# Nanobody substitutions against an IS110 family transposase

The target is an IS110 family transposase from Actinomycetes.

Target sequence: MTSMTVGPTEQVVSRQIIIGVDTHKYAHVAVALDHLGARIAAQHVAANREGYAQLEAWAASLAGNGRVLAYGVEGTGSYGVGLASFLRRAGHRVIEVNRGDRRSRRSNGKSDTLDAEAAARAVLGIARRSRSQPTGPLR

Starting nanobody, numbered sequentially along the chain: EVQLVESGGGLVQAGGSLRLFCAASGFTFSDYSMAWLRQAPGKRREWVALISSYGFTRYADSVKDRFTISRDNAKNTVSLQMNSLKPEDTAIYFCARYLGGRPDLWGQGTQVTVSS

A model of the two together, with the target as the first chain:
């Protein structure tokens, strides 16, 4: 008699994820979404090269055997310039996210996470449209 | 050329320890995140551990607190210290270079067999 008990099926983490980043002078906040838009995790890192590497490693671990489809980074010409440069040199797709009014985001940690999530959602939509899409009635 | 060569695999009893090594050549090793993945018979290749260019480490839940990834940029090597080994750790272990958030270069792998 075979008593092969099905233990936890070893499930390999394999996600296609999008990372959105809300950038600030001394720190960045990142949110990861899966390819369906479900929020997976959030991370805070310092706005320096060690923080950029930490963020990259964090994202890779969330993707596991999958991949990071893109980073949506706010302020790639301002507070986000260092991160964007680091990620592009490492071969990642970085999409600049142009956010509108930033006034409502005064010094609120929960607001930073929501802004990072919004950046990820903007990239998700852009990534879907970066593929050639049929023109015509399916618009 | 550009390559990764794993070594250090073998047969070990459950509860034992083993250290794997990965030698990298043909690229600027210190610029890349490096990882170990494994594939058990009949299973998908599984991500195990990652170490960033700055030394930040991440582990799969199944190996956390038992395995330690490290790198030596002077010797272009990545190591995996595996403690408290279990039969379910039996697999071919692959060293990988990461680019753009995913493996882009693999070694041929080294077999680890954990007996009861």
């Amino acid at each position: 008699m075979t008593s092969m008990t099905v233990g936890p099926t070893e499930q390999v983490v394999s996600r296609q994820i999008i990372i959105g980043v809300d950038t600030h002078k001394y720190a960045h906040v990142a949110v990861a979404l899966d390819h369906l838009g479900a929020r997976i995790a959030a991370q805070h890192v310092a706005a320096n090269r060690e923080g950029y590497a930490q963020l990259e490693a964090w994202a890779a671990s969330l993707a596991g055997n999958g991949r990071v489809l893109a980073y949506g980074v706010e302020g790639t010409g301002s507070y986000g310039v260092g991160l964007a440069s680091f990620l592009r040199r490492a071969g990642h797709r970085v999409i600049e996210v142009n956010r509108g009014d930033r006034r409502s985001r005064r010094s609120n940690g929960k607001s930073d996470t929501l802004d990072a999530e919004a950046a990820a959602r903007a990239v998700l939509g852009i990534a879907r449209r970066s593929r050639s899409q049929p023109t015509g009635p399916l618009r | 050329e550009v390559q990764l060569v794993e070594s250090g695999g073998g047969l070990v009893q459950a509860g034992g320890s083993l250290r794997l090594f990965c030698a990298a050549s043909g690229f600027t090793f210190s610029d890349y995140s490096m990882a170990w993945l494994r594939q058990a018979p009949g299973k998908r290749r599984e991500w195990v551990a990652l170490i960033s260019s700055y030394g930040f480490t991440r582990y799969a839940d199944s190996v956390k607190d038992r395995f330690t990834i490290s790198r030596d940029n002077a010797k272009n090597t990545v190591s995996l210290q595996m403690n408290s080994l279990k039969p379910e750790d039996t697999a071919i272990y692959f060293c990988a270079r990461y680019l753009g958030g995913r493996p882009d270069l693999w070694g041929q792998g080294t077999q680890v067999t954990v007996s009861s």

All structures and outcomes here are computed by a structural model, and although plausible, they have not been measured.

## CDR2 and CDR3 contacts

Trial 1 makes Y54->A in the binder's CDR2, where the tyrosine hydrogen-bonds to target R49 and rests against R49, E50 and A53. The modelled interface deteriorates sharply, and the starting design remains the parent. The variant has no reliable placement, probably because a methyl group cannot replace the ring's broad contact with the target helix.

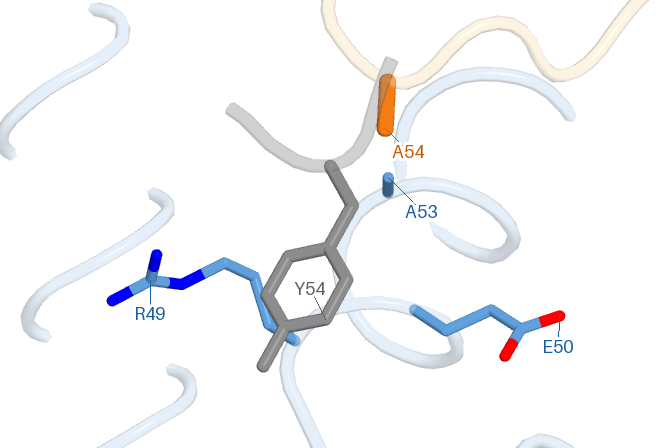
Y54->A beside target R49, E50 and A53, with the old side chain gray, the new one orange and target residues blue. Here and below, any dashes link polar atoms that lie close in one sampled model; the text counts only contacts that most of the models share.

Trial 2 combines R58->F/G101->T. Binder R58, in CDR2, lies against target A57, W58 and S61, while G101, in CDR3, grazes target G66, R67, V68 and H92. The calculation strongly disfavors the pair and finds no dependable pose. Either losing the flexible arginine or crowding the glycine site could be responsible.

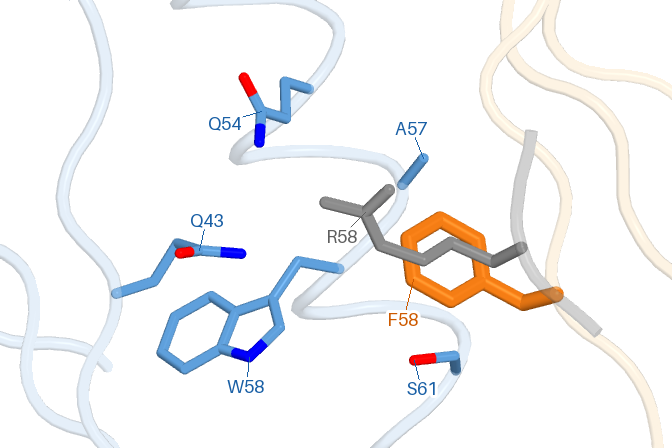
R58->F near target Q54, A57, W58 and S61.

Trial 3 tests L99->E, replacing a CDR3 leucine that lightly touches target A90 and G91. Predicted binding is much weaker, with no convincing complex. These target residues offer no positive charge, so a carboxylate would probably lose water without compensation.

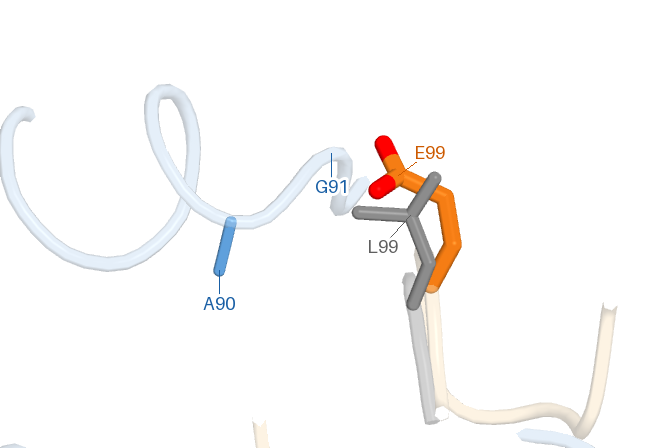
L99->E beside target A90 and G91.

Trial 4, Y54->L/G101->Q, replaces both the tyrosine on target R49, E50 and A53 and the glycine skirting target G66 to V68. The result is computed to be highly unfavorable, and the binder's position becomes uncertain. Leucine may be a poor substitute for the flat ring, but the glutamine could also contribute.

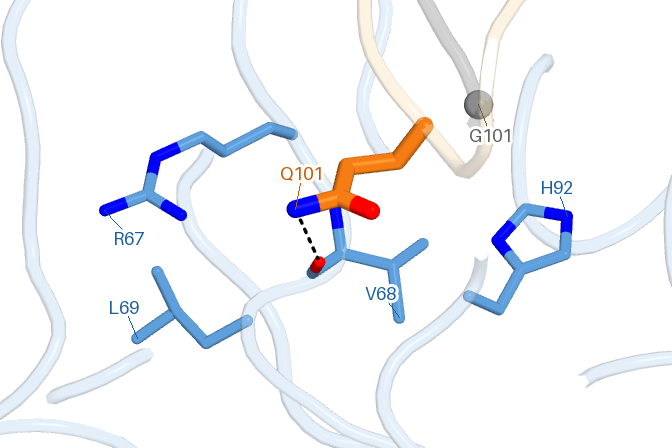
G101->Q near target R67, V68, L69 and H92.

## CDR2 along the target helix

In trial 5, F56->L/G100->Y, the binder's original phenylalanine covers target E50, A53 and Q54, and its glycine makes a backbone-to-backbone hydrogen bond with target A90. The modelled interface deteriorates greatly. No pose is well supported; a bulky tyrosine might disturb that close backbone approach, though its effect cannot be separated from the leucine's.

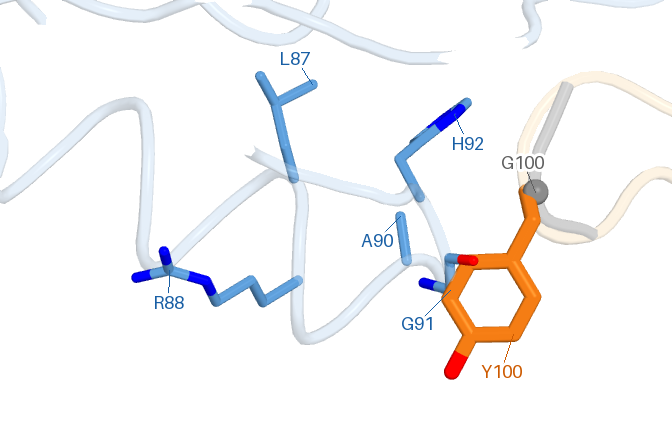
G100->Y, overlaid on the parent's pose, near target R88, A90, G91 and H92.

Trial 6 makes F56->Y/R102->E. Binder F56 sits on the same helical patch, and R102, in CDR3, contacts target R67 despite their like charges. This combination is heavily disfavored by the calculation, leaving no credible pose. Charge reversal would ordinarily relieve repulsion, but any such benefit seems outweighed by lost arginine packing or the added hydroxyl.

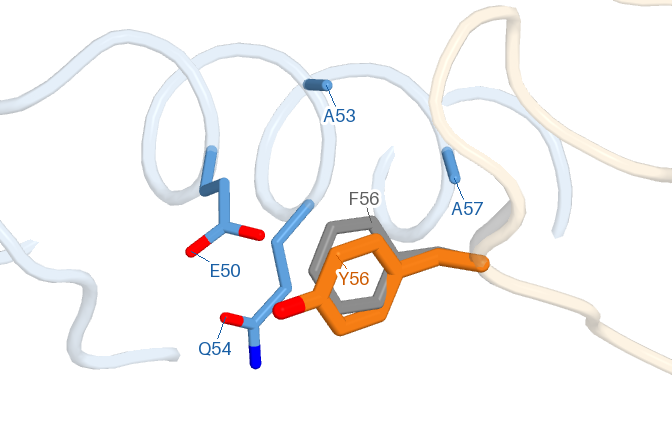
F56->Y, overlaid on the parent's pose, beside target E50, A53, Q54 and A57.

Trial 7 uses F56->L/Y98->M, removing the ring over target E50, A53 and Q54 and a CDR3 tyrosine that brushes target A60 and G64. Predicted binding is far weaker, and the model cannot settle on a placement. Both replacements keep nonpolar character, which suggests that hydrophobicity alone is insufficient at one or both sites.

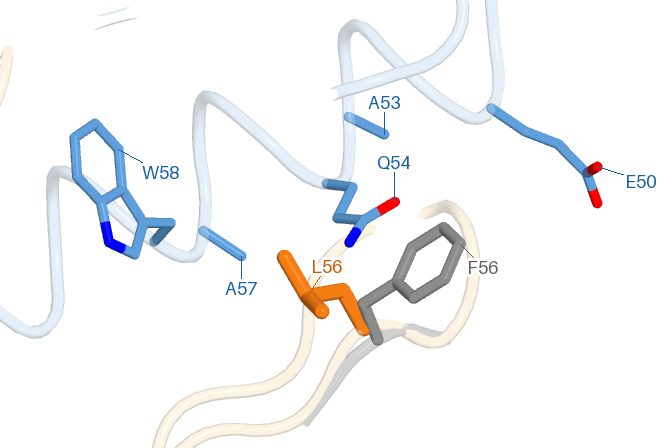
F56->L, overlaid on the parent's pose, near target E50, A53, Q54 and A57.

Trial 8 introduces S53->T/G55->S at two CDR2 positions with no consistent target contact. The modelled interface improves, and this variant becomes the parent. The pose shifts, with binder T53 just reaching target A53 and S55 still making no lasting contact. So small a gain explains little, although the two substitutions might restrict the loop to a more suitable shape.

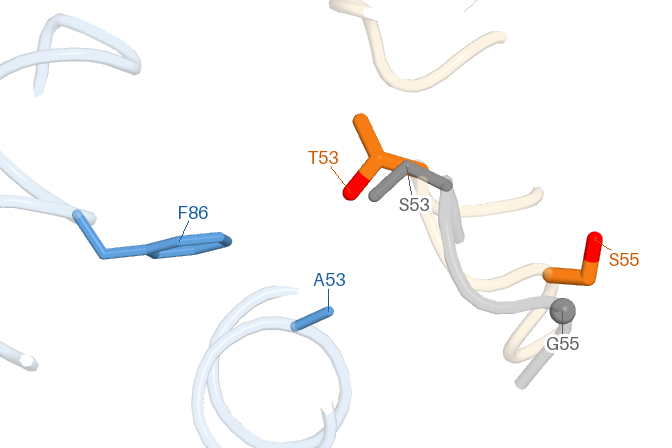
S53->T/G55->S with target A53 and F86.

Trial 9, F56->G, removes the binder side chain that covers target E50, A53 and Q54. The substitution is computed to be very unfavorable and yields no trustworthy pose. Because it is made alone, it suggests that this position needs a side chain reaching the helix, although glycine may also loosen the loop.

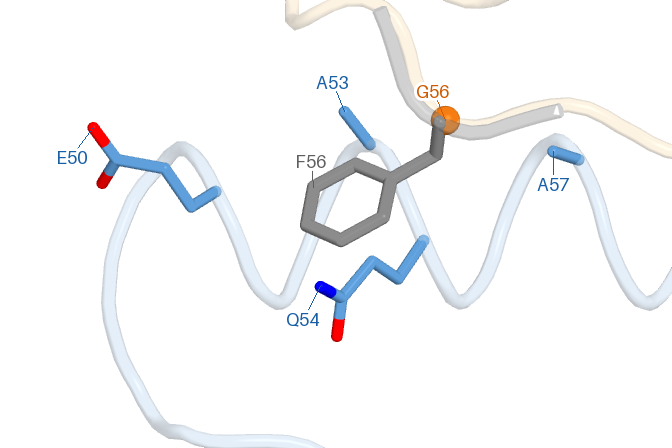
F56->G beside target E50, A53, Q54 and A57.

## The region around target R89 and A90

Trial 10 places D31->W in CDR1, where the aspartate has no regular contact with the target. Predicted binding weakens substantially, so the parent is retained. The tryptophan only grazes target R89, and binder R102 regains packing against target R67. These contacts do not account for the decline.

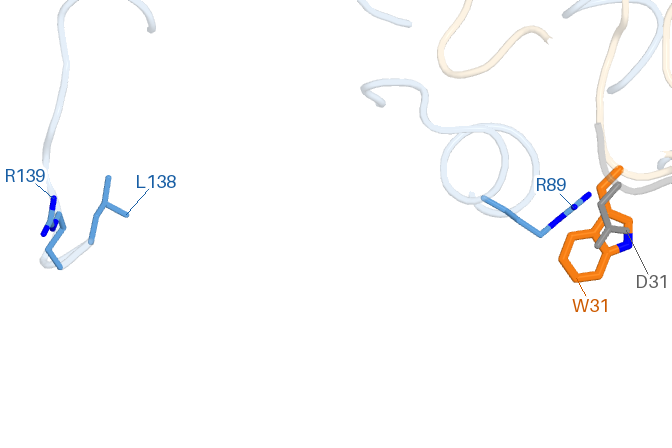
D31->W near target R89, L138 and R139.

Trial 11 makes L99->F, where the parent's leucine rests on target A90. The calculation favors the substitution, which is carried forward. Phenylalanine contacts both target A90 and G91. A broad, uncharged ring probably suits the flat surface left by these small residues, consistent with the earlier result for glutamate.

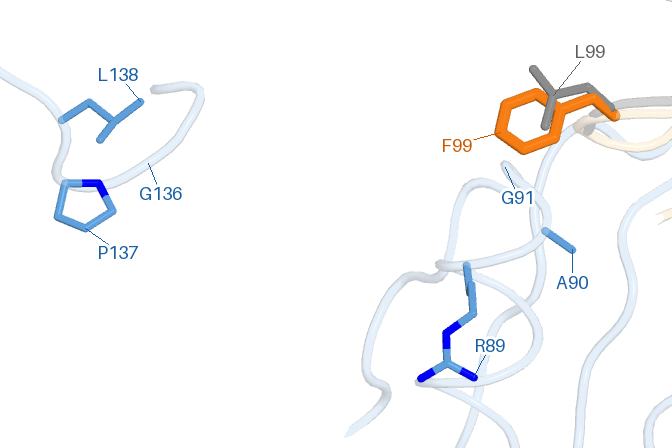
L99->F beside target R89, A90 and G91.

## The helix face around target A53

Trial 12 pairs S52->I/F56->L in CDR2. The serine lies at the edge of contact with target A53 and A57, and the phenylalanine covers target E50, A53 and Q54. The modelled interface deteriorates severely, without a reliable pose. Isoleucine may crowd the helix. Leucine at binder position 56 has now appeared in three disfavored pairs, which casts suspicion on it without isolating its effect.

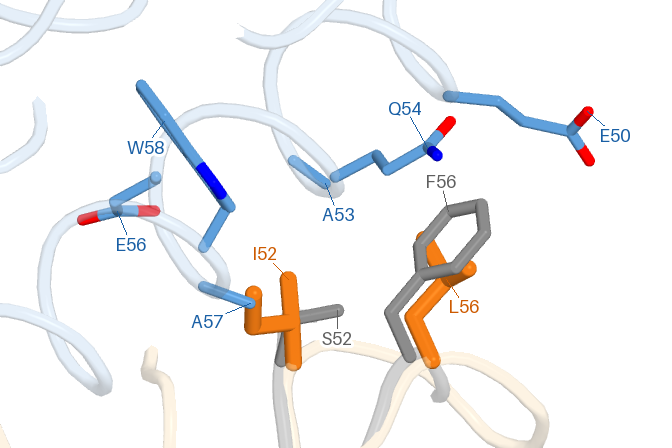
S52->I/F56->L, overlaid on the parent's pose, near target E50, A53, Q54 and A57.

Trial 13 makes S33->A/F56->Q, changing a CDR1 serine that skims target E56 and the ring over target E50, A53 and Q54. Predicted binding is stronger, and both substitutions enter the parent. Binder A33 keeps the light contact, while Q56 hydrogen-bonds to the backbone of target E50 and Q54 and packs against A53 and Q54. Binder S52 now also rests on target A53, and Y98 on target E56 and A60. Glutamine plausibly combines reach with a well-placed amide, a combination that glycine, leucine and tyrosine lack, but the gain belongs to the pair.

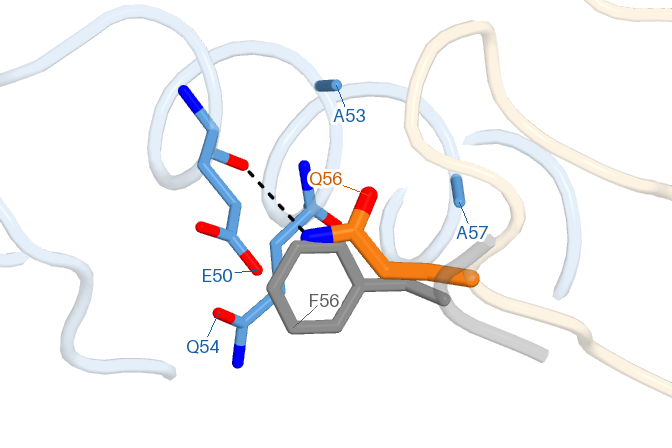
F56->Q beside target E50, A53, Q54 and A57.

## CDR3 and the target loops

Trial 14 tests Y98->W/G100->D. Binder Y98 lies against target E56 and A60, and G100 hydrogen-bonds through its backbone to target R67 and the A90 backbone. The pair is computed to be strongly unfavorable, with no clear binding pose. The larger ring may fit poorly, or aspartate, like tyrosine earlier, may disrupt a backbone arrangement suited to glycine.

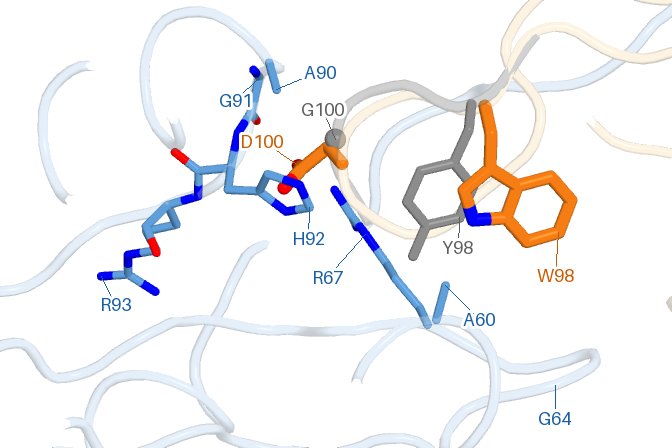
Y98->W/G100->D, overlaid on the parent's pose, near target A60, R67, A90 and H92.

Trial 15 makes R58->Y/G101->E. Binder R58 contacts target A57, W58 and S61, and G101 now hydrogen-bonds through its backbone to target H92 and the V68 backbone. The calculation disfavors the variant by a wide margin and cannot place it with confidence. As in trial 2, the cause could be an aromatic ring replacing arginine or a side chain intruding at the glycine.

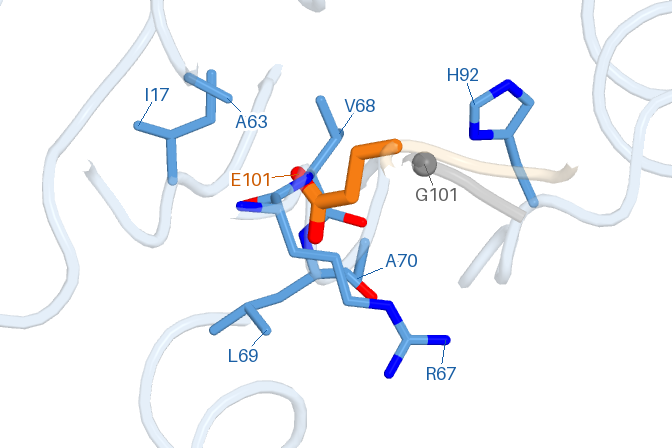
G101->E, overlaid on the parent's pose, near target R67, V68, L69 and H92.

## The complete interface

The best design is the one from trial 13, carrying S33->A/S53->T/G55->S/F56->Q/L99->F. Its predicted binding is much stronger than that of the starting design, and its interface is modelled with confidence.

Final sequence: EVQLVESGGGLVQAGGSLRLFCAASGFTFSDYAMAWLRQAPGKRREWVALISTYSQTRYADSVKDRFTISRDNAKNTVSLQMNSLKPEDTAIYFCARYFGGRPDLWGQGTQVTVSS

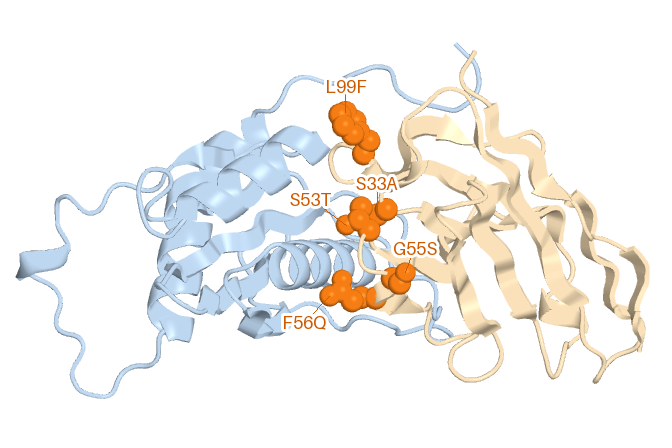
The final complex, with the target pale blue, the binder pale orange and side chains that differ from the start as orange spheres.

Along the target helix from R49 to S61, the predictions favor tyrosine at binder position 54, whose ring packing persists even though its initial hydrogen bond does not. They also favor glutamine at 56, reaching the helix backbone, in a design that includes A33, T53 and S55. Binder L50, S52, R58 and Y98 complete the contact with this helix. Framework R45, E46 and W47 meet target V12, S61, G64 and N65, but were never varied.

At target A90 and G91, the predictions favor an uncharged aromatic side chain at binder position 99. They support keeping glycines at 100 and 101, whose backbones bond to target R67, V68, A90 and H92.

The clearest substitutions to avoid in the binder are alanine at 54, glycine at 56, glutamate at 99 and tryptophan at 31, each disfavored on its own. Leucine at 54 or 56, tyrosine at 56, isoleucine at 52, aromatic rings at 58, replacement of Y98 or either CDR3 glycine, and charge reversal at 102 are also disfavored, although only in pairs.